# Fitting an antibody to an Aeromonas lipocalin-like protein

A histidine sits in a loop of our target, offering a ring to lie against and nitrogens for hydrogen bonds, with two aspartates nearby. The target is a lipocalin-like domain-containing protein from Aeromonas, and the binder is an antibody Fv. All structures and binding outcomes here come from computation, not experiment.

Target: MEGCMKFFIWLLSGSVVFSVHANQDWIGHYSFYESADPEHIQAWDYSLTVNKGGGDNLIYHLEVNGHMTATSLDGKVTTDGNQATFAFLRYTGVNLSRDLHSGDKLFVLERKGNVLLTHWKVLQPVLQSNENSCVYFRIKDGM

Starting design: VH: QVQLQQSDAELVKPGASVKISCKASGYTFKGFRMHWVKQKPEQGLEWIGYIFAGIDETKYNEKFKGKATLTADKSSSTAYMQLNSLTSEDSAVYFCKMGQRGYWGQGTTLTVSS VL: DIVMTQSQKFMSTSLGNRVSVTCKASQNVDQMLAWFQQKPGQSPKTLIYSATNRNSGVPDRFTGSGSGTDFTLTINNVQSEDLAEYFCQQDYSSSLTFGGGTKLEIK

Co-folded model of the target and the binder:
């Protein structure tokens, strides 16, 4: 039985050490791509941007675009140790589906050694076969 | 095309239990909450609770704790609501509901009659 | 609990008129409010989401307005098919609550 952790190991070509001390270490661009078919006709691109908010606060913007999917939203990031929790604040435009509520935790990113784990919560990947916890989001500049 | 298909109307005796189904299609079932709503004739809509199969989370309106039990089967994309210890006050139309954009099941009429 | 109040239980109007259905929340819900139309024997149909956005296929004579605690559904140029009951719903909380409904009658 192969799990997503096998792909995770093969995709890392070097040692990347994430700092657990500063909120600004989370600032950046992250992406995740999934496809239901080898021709990428049913495919989805997740674009996550984490920015500095007021004071020590972190904010984010998430876009999910693809087959029958258009999602654009803003939220807040709360950090605790090696984890960052992404909470929903508002949609930024008209969305095809709306099932998010004030304060919903969408997903958690966790730094664990040299890897970045995603723990999906209220926001789930479009493909039902995806596990709730695995390597999904990757740092765009670190690829 | 999102579609929510509920089970047929039920006629049951007081004290019995019933299990109403809501089969979903056209979207990723585990990715959205499935809400249940009660409507009695000439009365408004009452929220019963939801099940979120993606993280195995349920939430209930306090009025329905002990009355309703929400479950789901991810492999068949089907949500279930069981109603226990039925009385005439449970006679109503029950809806499953997904998303803000108004995907409602067709409703299941429950009649509790001696 | 967030209580949604529709103070107008019944409204009567004539074809072509404008009517306004009101909804008040017991606390701030931002713009996280929907309006439903329900005709006798049917499931509710979503008219407005996010307080102001028309759902697909809804005529532009239906408009939603408001934010915070006070919301209005306006029906311009009322048509005979608008005979229905209208409900508001907040979705600020995942514990949904509904207004009591407003029945629109057409003389």
């Amino acid at each position: 039985m192969e799990g997503c952790m096998k792909f995770f190991i093969w995709l890392l070509s070097g040692s990347v050490v994430f700092s657990v001390h500063a909120n600004q270490d989370w600032i950046g661009h992250y992406s995740f791509y999934e496809s239901a078919d080898p021709e990428h006709i049913q495919a989805w691109d997740y674009s996550l941007t984490v920015n500095k908010g007021g004071g020590d606060n972190l904010i984010y913007h998430l876009e999910v675009n693809g087959h029958m999917t258009a999602t654009s939203l803003d939220g807040k990031v709360t950090t605790d140790g090696n984890q960052a929790t992404f909470a929903f604040l508002r949609y930024t435009g008209v969305n095809l589906s709306r099932d998010l509520h004030s304060g919903d935790k969408l997903f958690v990113l966790e730094r664990k050694g040299n890897v970045l784990l995603t723990h999906w919560k209220v926001l789930q990947p479009v493909l039902q076969s995806n596990e709730n916890s695995c390597v999904y989001f990757r740092i765009k500049d670190g690829m | 095309q999102v579609q929510l298909q509920q089970s047929d109307a039920e006629l049951v005796k007081p004290g019995a239990s019933v299990k109403i189904s809501c089969k979903a299609s056209g979207y990723t079932f585990k990715g959205f909450r499935m809400h249940w709503v009660k409507q009695k004739p000439e009365q408004g809509l009452e929220w019963i609770g939801y099940i979120f199969a993606g993280i195995d989370e349920t939430k209930y309106n306090e009025k329905f704790k002990g009355k309703a039990t929400l479950t789901a089967d991810k492999s068949s994309s089907t949500a279930y609501m069981q109603l226990n210890s039925l009385t005439s006050e449970d006679s109503a139309v029950y809806f499953c509901k997904m998303g803000q954009r108004g995907y409602w099941g067709q409703g299941t009429t429950l009649t509790v009659s001696s | 609990d967030i209580v949604m109040t529709q103070s107008q239980k019944f409204m009567s109007t004539s074809l072509g008129n404008r009517v306004s259905v009101t909804c008040k929340a017991s606390q701030n819900v931002d713009q996280m409010l929907a309006w439903f139309q329900q005709k006798p024997g049917q499931s509710p149909k979503t008219l407005i989401y996010s307080a102001t956005n028309r759902n697909s296929g809804v005529p532009d004579r239906f408009t939603g307005s408001g934010s915070g605690t006070d919301f209005t559904l306006t029906i311009n140029n009322v048509q005979s098919e608008d005979l229905a009951e209208y409900f508001c719903q907040q979705d600020y909380s995942s514990s949904l609550t509904f207004g009591g409904g407003t029945k629109l009658e057409i003389k």

HC and LC mark the antibody's heavy and light chains, each numbered sequentially; unprefixed residues belong to the target. Each mutant is built on, and compared with, the baseline: the best design so far.

## LC Ser94Glu

Problem: What does an acid do in CDR-L3?

Solution: The mutant ranks far worse. LC Ser94 rests against His101, whereas the glutamate version cannot be placed reliably. A longer, negative side chain may be unwelcome near Asp104.

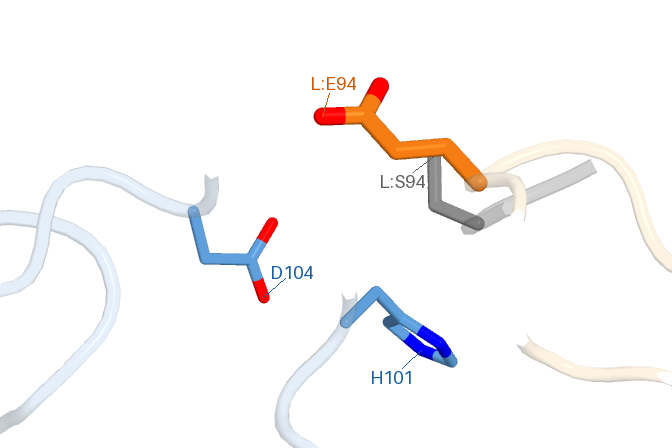
LC Ser94Glu overlaid on the baseline pose near His101 and Asp104, with the old side chain gray, the new orange and target residues blue. These views use one predicted model apiece and draw its polar contacts as dashes; the text counts only contacts that most of the models share.

## HC Gly31Glu

Problem: How does glutamate fare in CDR-H1?

Solution: It is predicted to impair binding severely. HC Gly31 grazes Val122 and Gln124; with glutamate, the binding mode becomes uncertain. Burying a charge beside these uncharged residues could be costly.

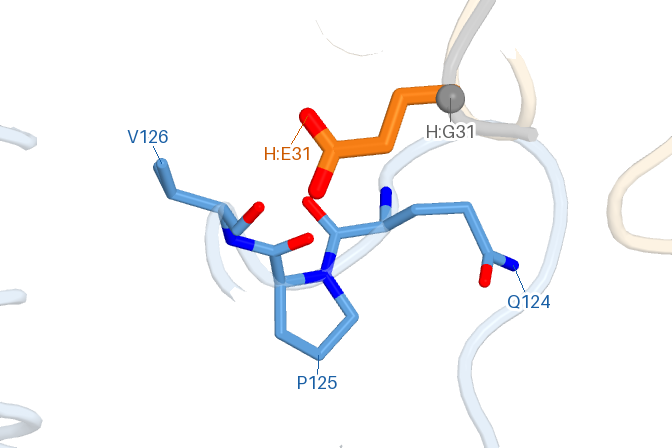
HC Gly31Glu overlaid on the baseline pose near Gln124, Pro125 and Val126.

## HC Phe52Asn

Problem: What if a CDR-H2 ring becomes a small amide?

Solution: This mutant ranks far lower. HC Phe52 covers Val122 and Gln124, and no dependable complex emerges with asparagine. The valine probably needs a nonpolar partner.

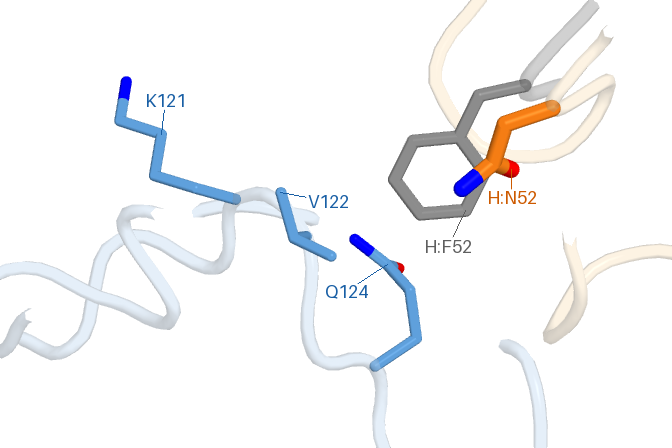
HC Phe52Asn with Lys121, Val122 and Gln124.

## HC Gly54Glu

Problem: What follows from replacing this CDR-H2 glycine with an acid?

Solution: The result is far inferior by the score. HC Gly54 brushes Gln124 and Asn132, but the mutant has no trustworthy placement. The loop may need glycine's compactness or backbone freedom.

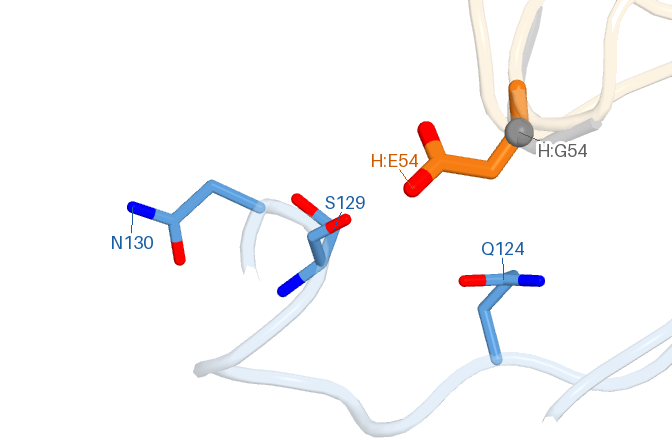
HC Gly54Glu with Gln124, Ser129 and Asn130.

## HC Gly54Ala and LC Ser94Glu

Problem: How does a methyl group in CDR-H2 combine with the CDR-L3 acid?

Solution: The pair ranks far worse. The baseline's contacts with Gln124, Asn132 and His101 give way to an uncertain pose. LC Ser94Glu does this alone, so we cannot judge the alanine.

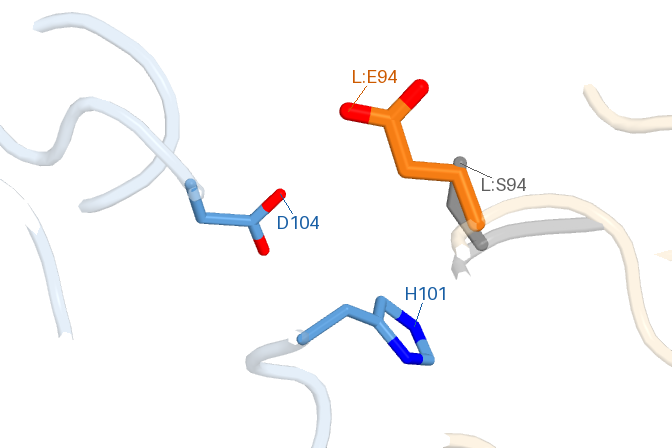
LC Ser94Glu from the double mutant, overlaid on the baseline pose near His101 and Asp104.

## HC Phe52Leu

Problem: What if the CDR-H2 ring becomes a branched hydrocarbon?

Solution: Leucine ranks better and enters the baseline. It keeps the Val122 contact and gives up Gln124, while HC Gln100 gains a hydrogen bond to Asn95. Given the asparagine result, nonpolar character seems to matter more than aromaticity.

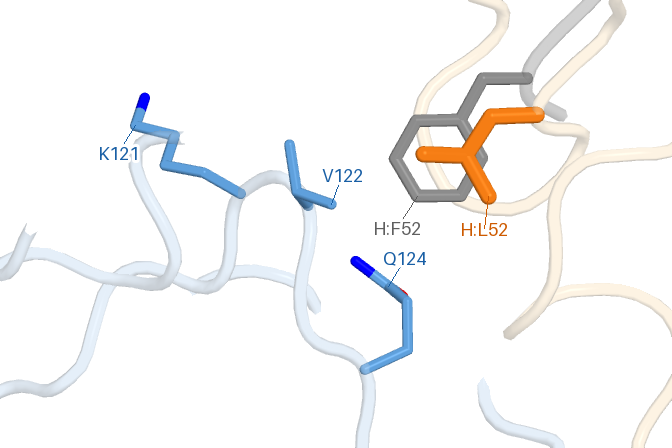
HC Phe52Leu with Lys121, Val122 and Gln124.

## HC Ile55Leu and HC Gln100Met

Problem: What comes of an isomer swap in CDR-H2 plus methionine in CDR-H3?

Solution: The ranking is about level, so the baseline stands. HC Leu55 adds Val122 to isoleucine's Lys121 contact. HC Met100 meets Ser97, losing glutamine's Tyr91 contact and hydrogen bond to Asn95. Gains and losses may cancel.

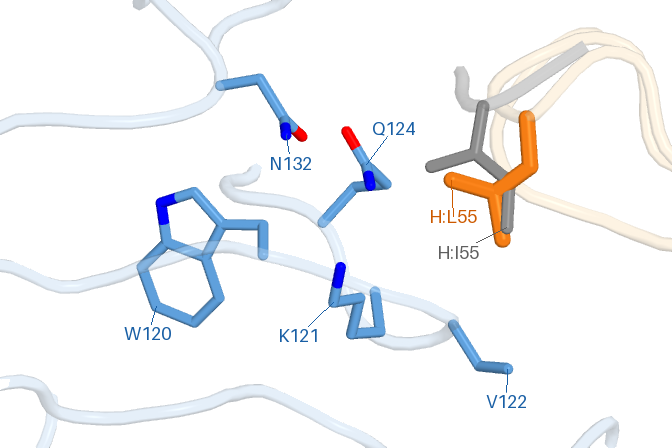
HC Ile55Leu with Trp120, Lys121, Val122, Gln124 and Asn132.

## HC Lys30Arg and HC Gln100Gly

Problem: What happens when CDR-H1 exchanges bases and CDR-H3 loses a side chain?

Solution: The mutant is superior by the score, and both mutations are carried forward. HC Lys30 simply lies against Gln128. Arginine's branched tip adds hydrogen bonds to the backbone of Pro125, Val126 and Leu127, and a salt bridge to Glu131.

HC Gly100 trades the Tyr91 and Asn95 contacts for a backbone hydrogen bond to Asp99, which HC Phe32 and HC Arg33 also engage more closely. Some contacts disappear, including that of HC Phe32 with Arg98. Either mutation could drive the gain.

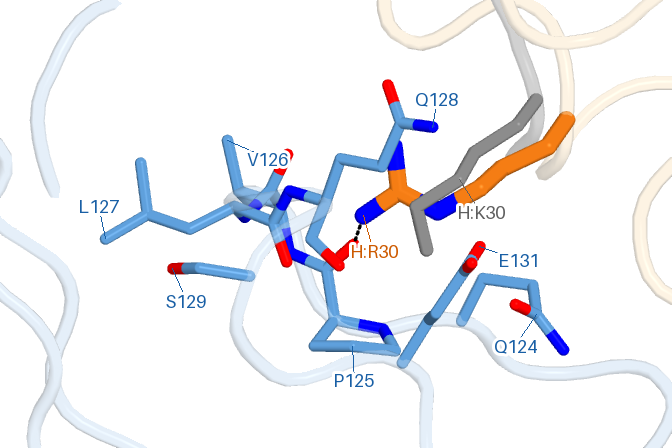
HC Lys30Arg with the target stretch from Gln124 to Ser129, and Glu131.

## HC Thr28Ile and HC Gly31Leu

Problem: How do two nonpolar side chains fare in CDR-H1?

Solution: Together they are predicted to improve binding, and both join the baseline. HC Ile28 only skims Val126, much as threonine did. HC Leu31 settles against Gln124, which glycine hardly reached, and HC Phe32 regains Arg98. Leucine may fill spare room without glutamate's charge, though its contribution is not isolated.

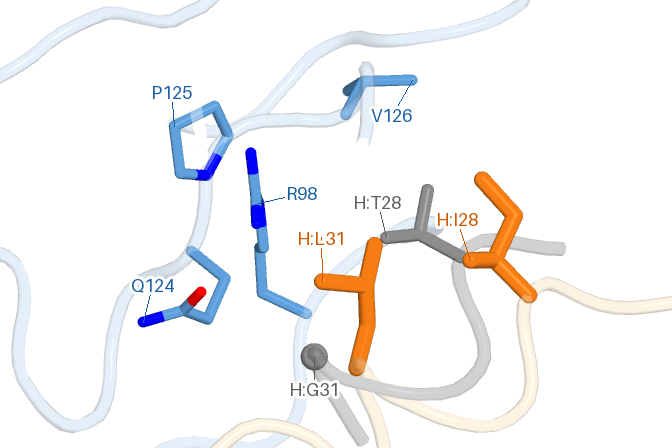
HC Gly31Leu and HC Thr28Ile with Arg98, Gln124, Pro125 and Val126.

## LC Asp91Tyr

Problem: What does an aromatic ring do in place of this CDR-L3 acid?

Solution: Tyrosine ranks lower. It retains aspartate's backbone hydrogen bond to His101 but not its snug fit there. HC Phe32 and HC Arg33 also lose contacts with Asp99, suggesting that the ring disturbs the neighboring heavy chain.

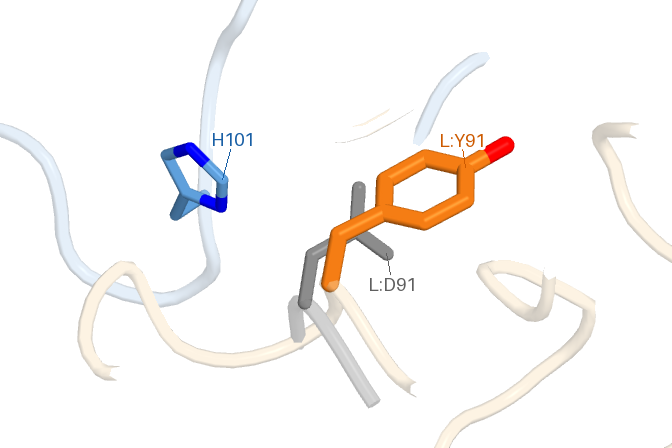
LC Asp91Tyr with His101.

## HC Gly99Glu and LC Tyr92Trp

Problem: What if CDR-H3 gains an acid and CDR-L3 a larger ring?

Solution: The combination ranks far worse. HC Glu99 hydrogen-bonds to His101 but presses against Asp99, which glycine only grazed, so like charges may repel. LC Trp92 keeps tyrosine's backbone pairing with Ser102 but loses the other hydrogen bond to it. The pose shifts, and HC Arg33 loses a hydrogen bond to Asp99. We cannot separate the two mutations' effects.

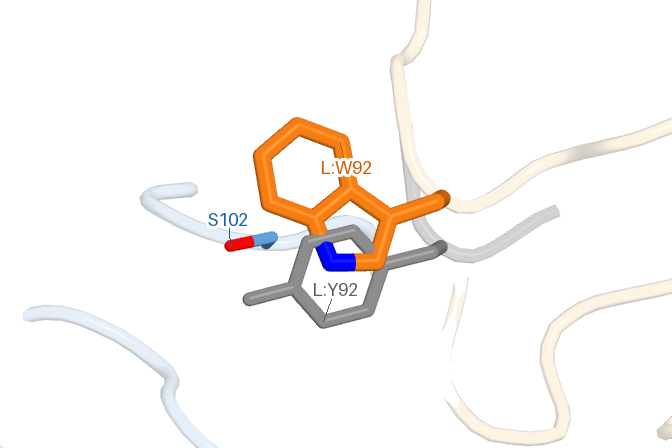
LC Tyr92Trp with Ser102.

## HC Gly54Asp and HC Ile55Arg

Problem: How do adjacent opposite charges fare in CDR-H2?

Solution: They are predicted to impair binding greatly. In the baseline, HC Gly54 skims Gln124 and HC Ile55 lies across Lys121, Val122 and Gln124; the mutant's placement is unreliable. Losing glycine, bringing arginine near Lys121, or both could be responsible.

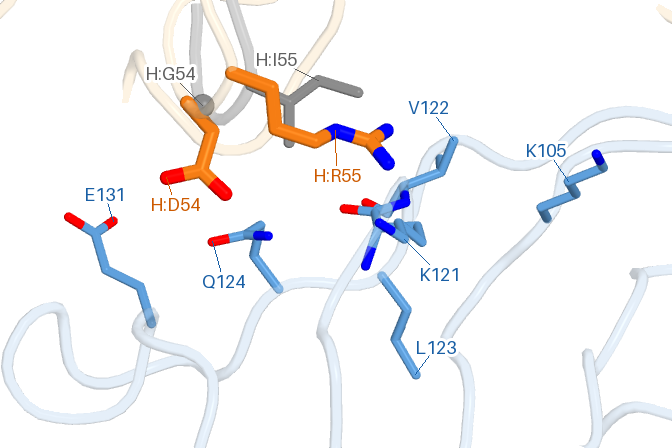
HC Ile55Arg and HC Gly54Asp overlaid on the baseline pose near Lys105, Lys121 through Gln124, and Glu131.

## HC Arg30Gln

Problem: What if this CDR-H1 base becomes a neutral amide?

Solution: Glutamine is far inferior by the score. It keeps contact with Gln128 and hydrogen-bonds to it, but forfeits arginine's bonds to the Pro125 and Val126 backbone. A long, positive donor probably suits those backbone carbonyls better.

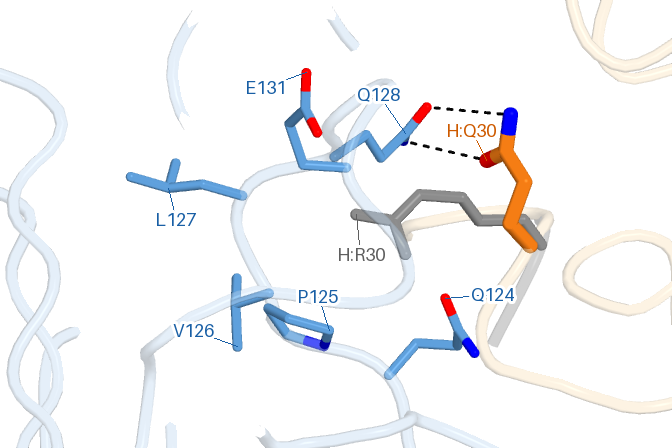
HC Arg30Gln with the target stretch from Gln124 to Gln128, and Glu131.

## HC Gly54Thr

Problem: What does a small, uncharged side chain do at this CDR-H2 position?

Solution: The mutant ranks worse. Threonine touches Gln124 more fully than glycine, but HC Ile55 loses Val122. As with glutamate, a side chain here may distort the loop.

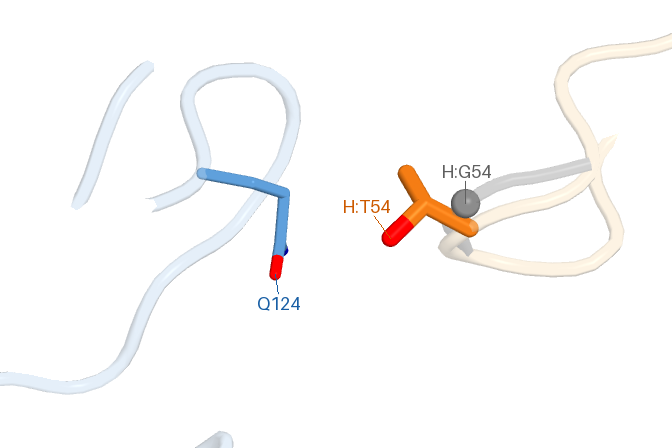
HC Gly54Thr with Gln124.

## What the target wants

The best design carries HC Thr28Ile, Lys30Arg, Gly31Leu, Phe52Leu and Gln100Gly, with the light chain unchanged. It ranks far higher than the start, and its interface is predicted with confidence.

Final design: VH: QVQLQQSDAELVKPGASVKISCKASGYIFRLFRMHWVKQKPEQGLEWIGYILAGIDETKYNEKFKGKATLTADKSSSTAYMQLNSLTSEDSAVYFCKMGGRGYWGQGTTLTVSS VL: DIVMTQSQKFMSTSLGNRVSVTCKASQNVDQMLAWFQQKPGQSPKTLIYSATNRNSGVPDRFTGSGSGTDFTLTINNVQSEDLAEYFCQQDYSSSLTFGGGTKLEIK

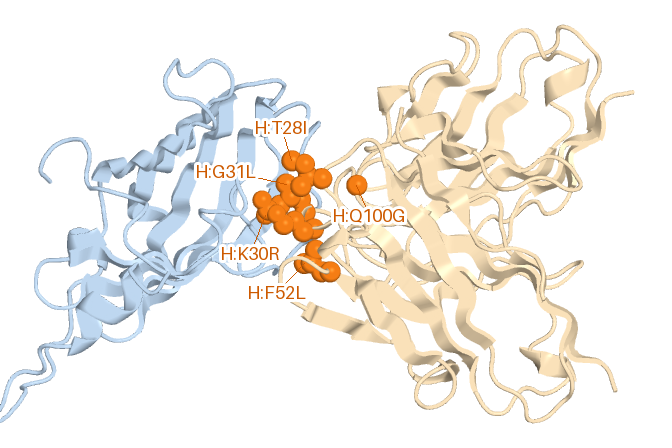
The final complex, target pale blue and binder pale orange, with side chains that differ from the start as orange spheres.

Around His101, the predictions favor keeping HC Arg33 for salt bridges to Asp99 and Asp104, and HC Phe32 against Ser97, Arg98 and Asp99. HC Gly100 adds a backbone bond to Asp99. Compact LC Asp91 and LC Ser94 meet the histidine, LC Tyr92 bonds to Ser102, and LC Met32 touches Phe88.

Along the other loop, they favor HC Arg30 donating hydrogen bonds to the Pro125 and Val126 backbone, with nonpolar HC Leu31 and HC Ile55 covering the surface from Lys121 to Gln124. Leucine is preferred at HC 52, although it is not a main contact in the final model, and glycine at HC 54.

They disfavor glutamate at HC 31 or LC 94, an amide at HC 30 or HC 52, tyrosine at LC 91, and glutamate or threonine at HC 54. A new local contact is worth little if established ones are lost in exchange.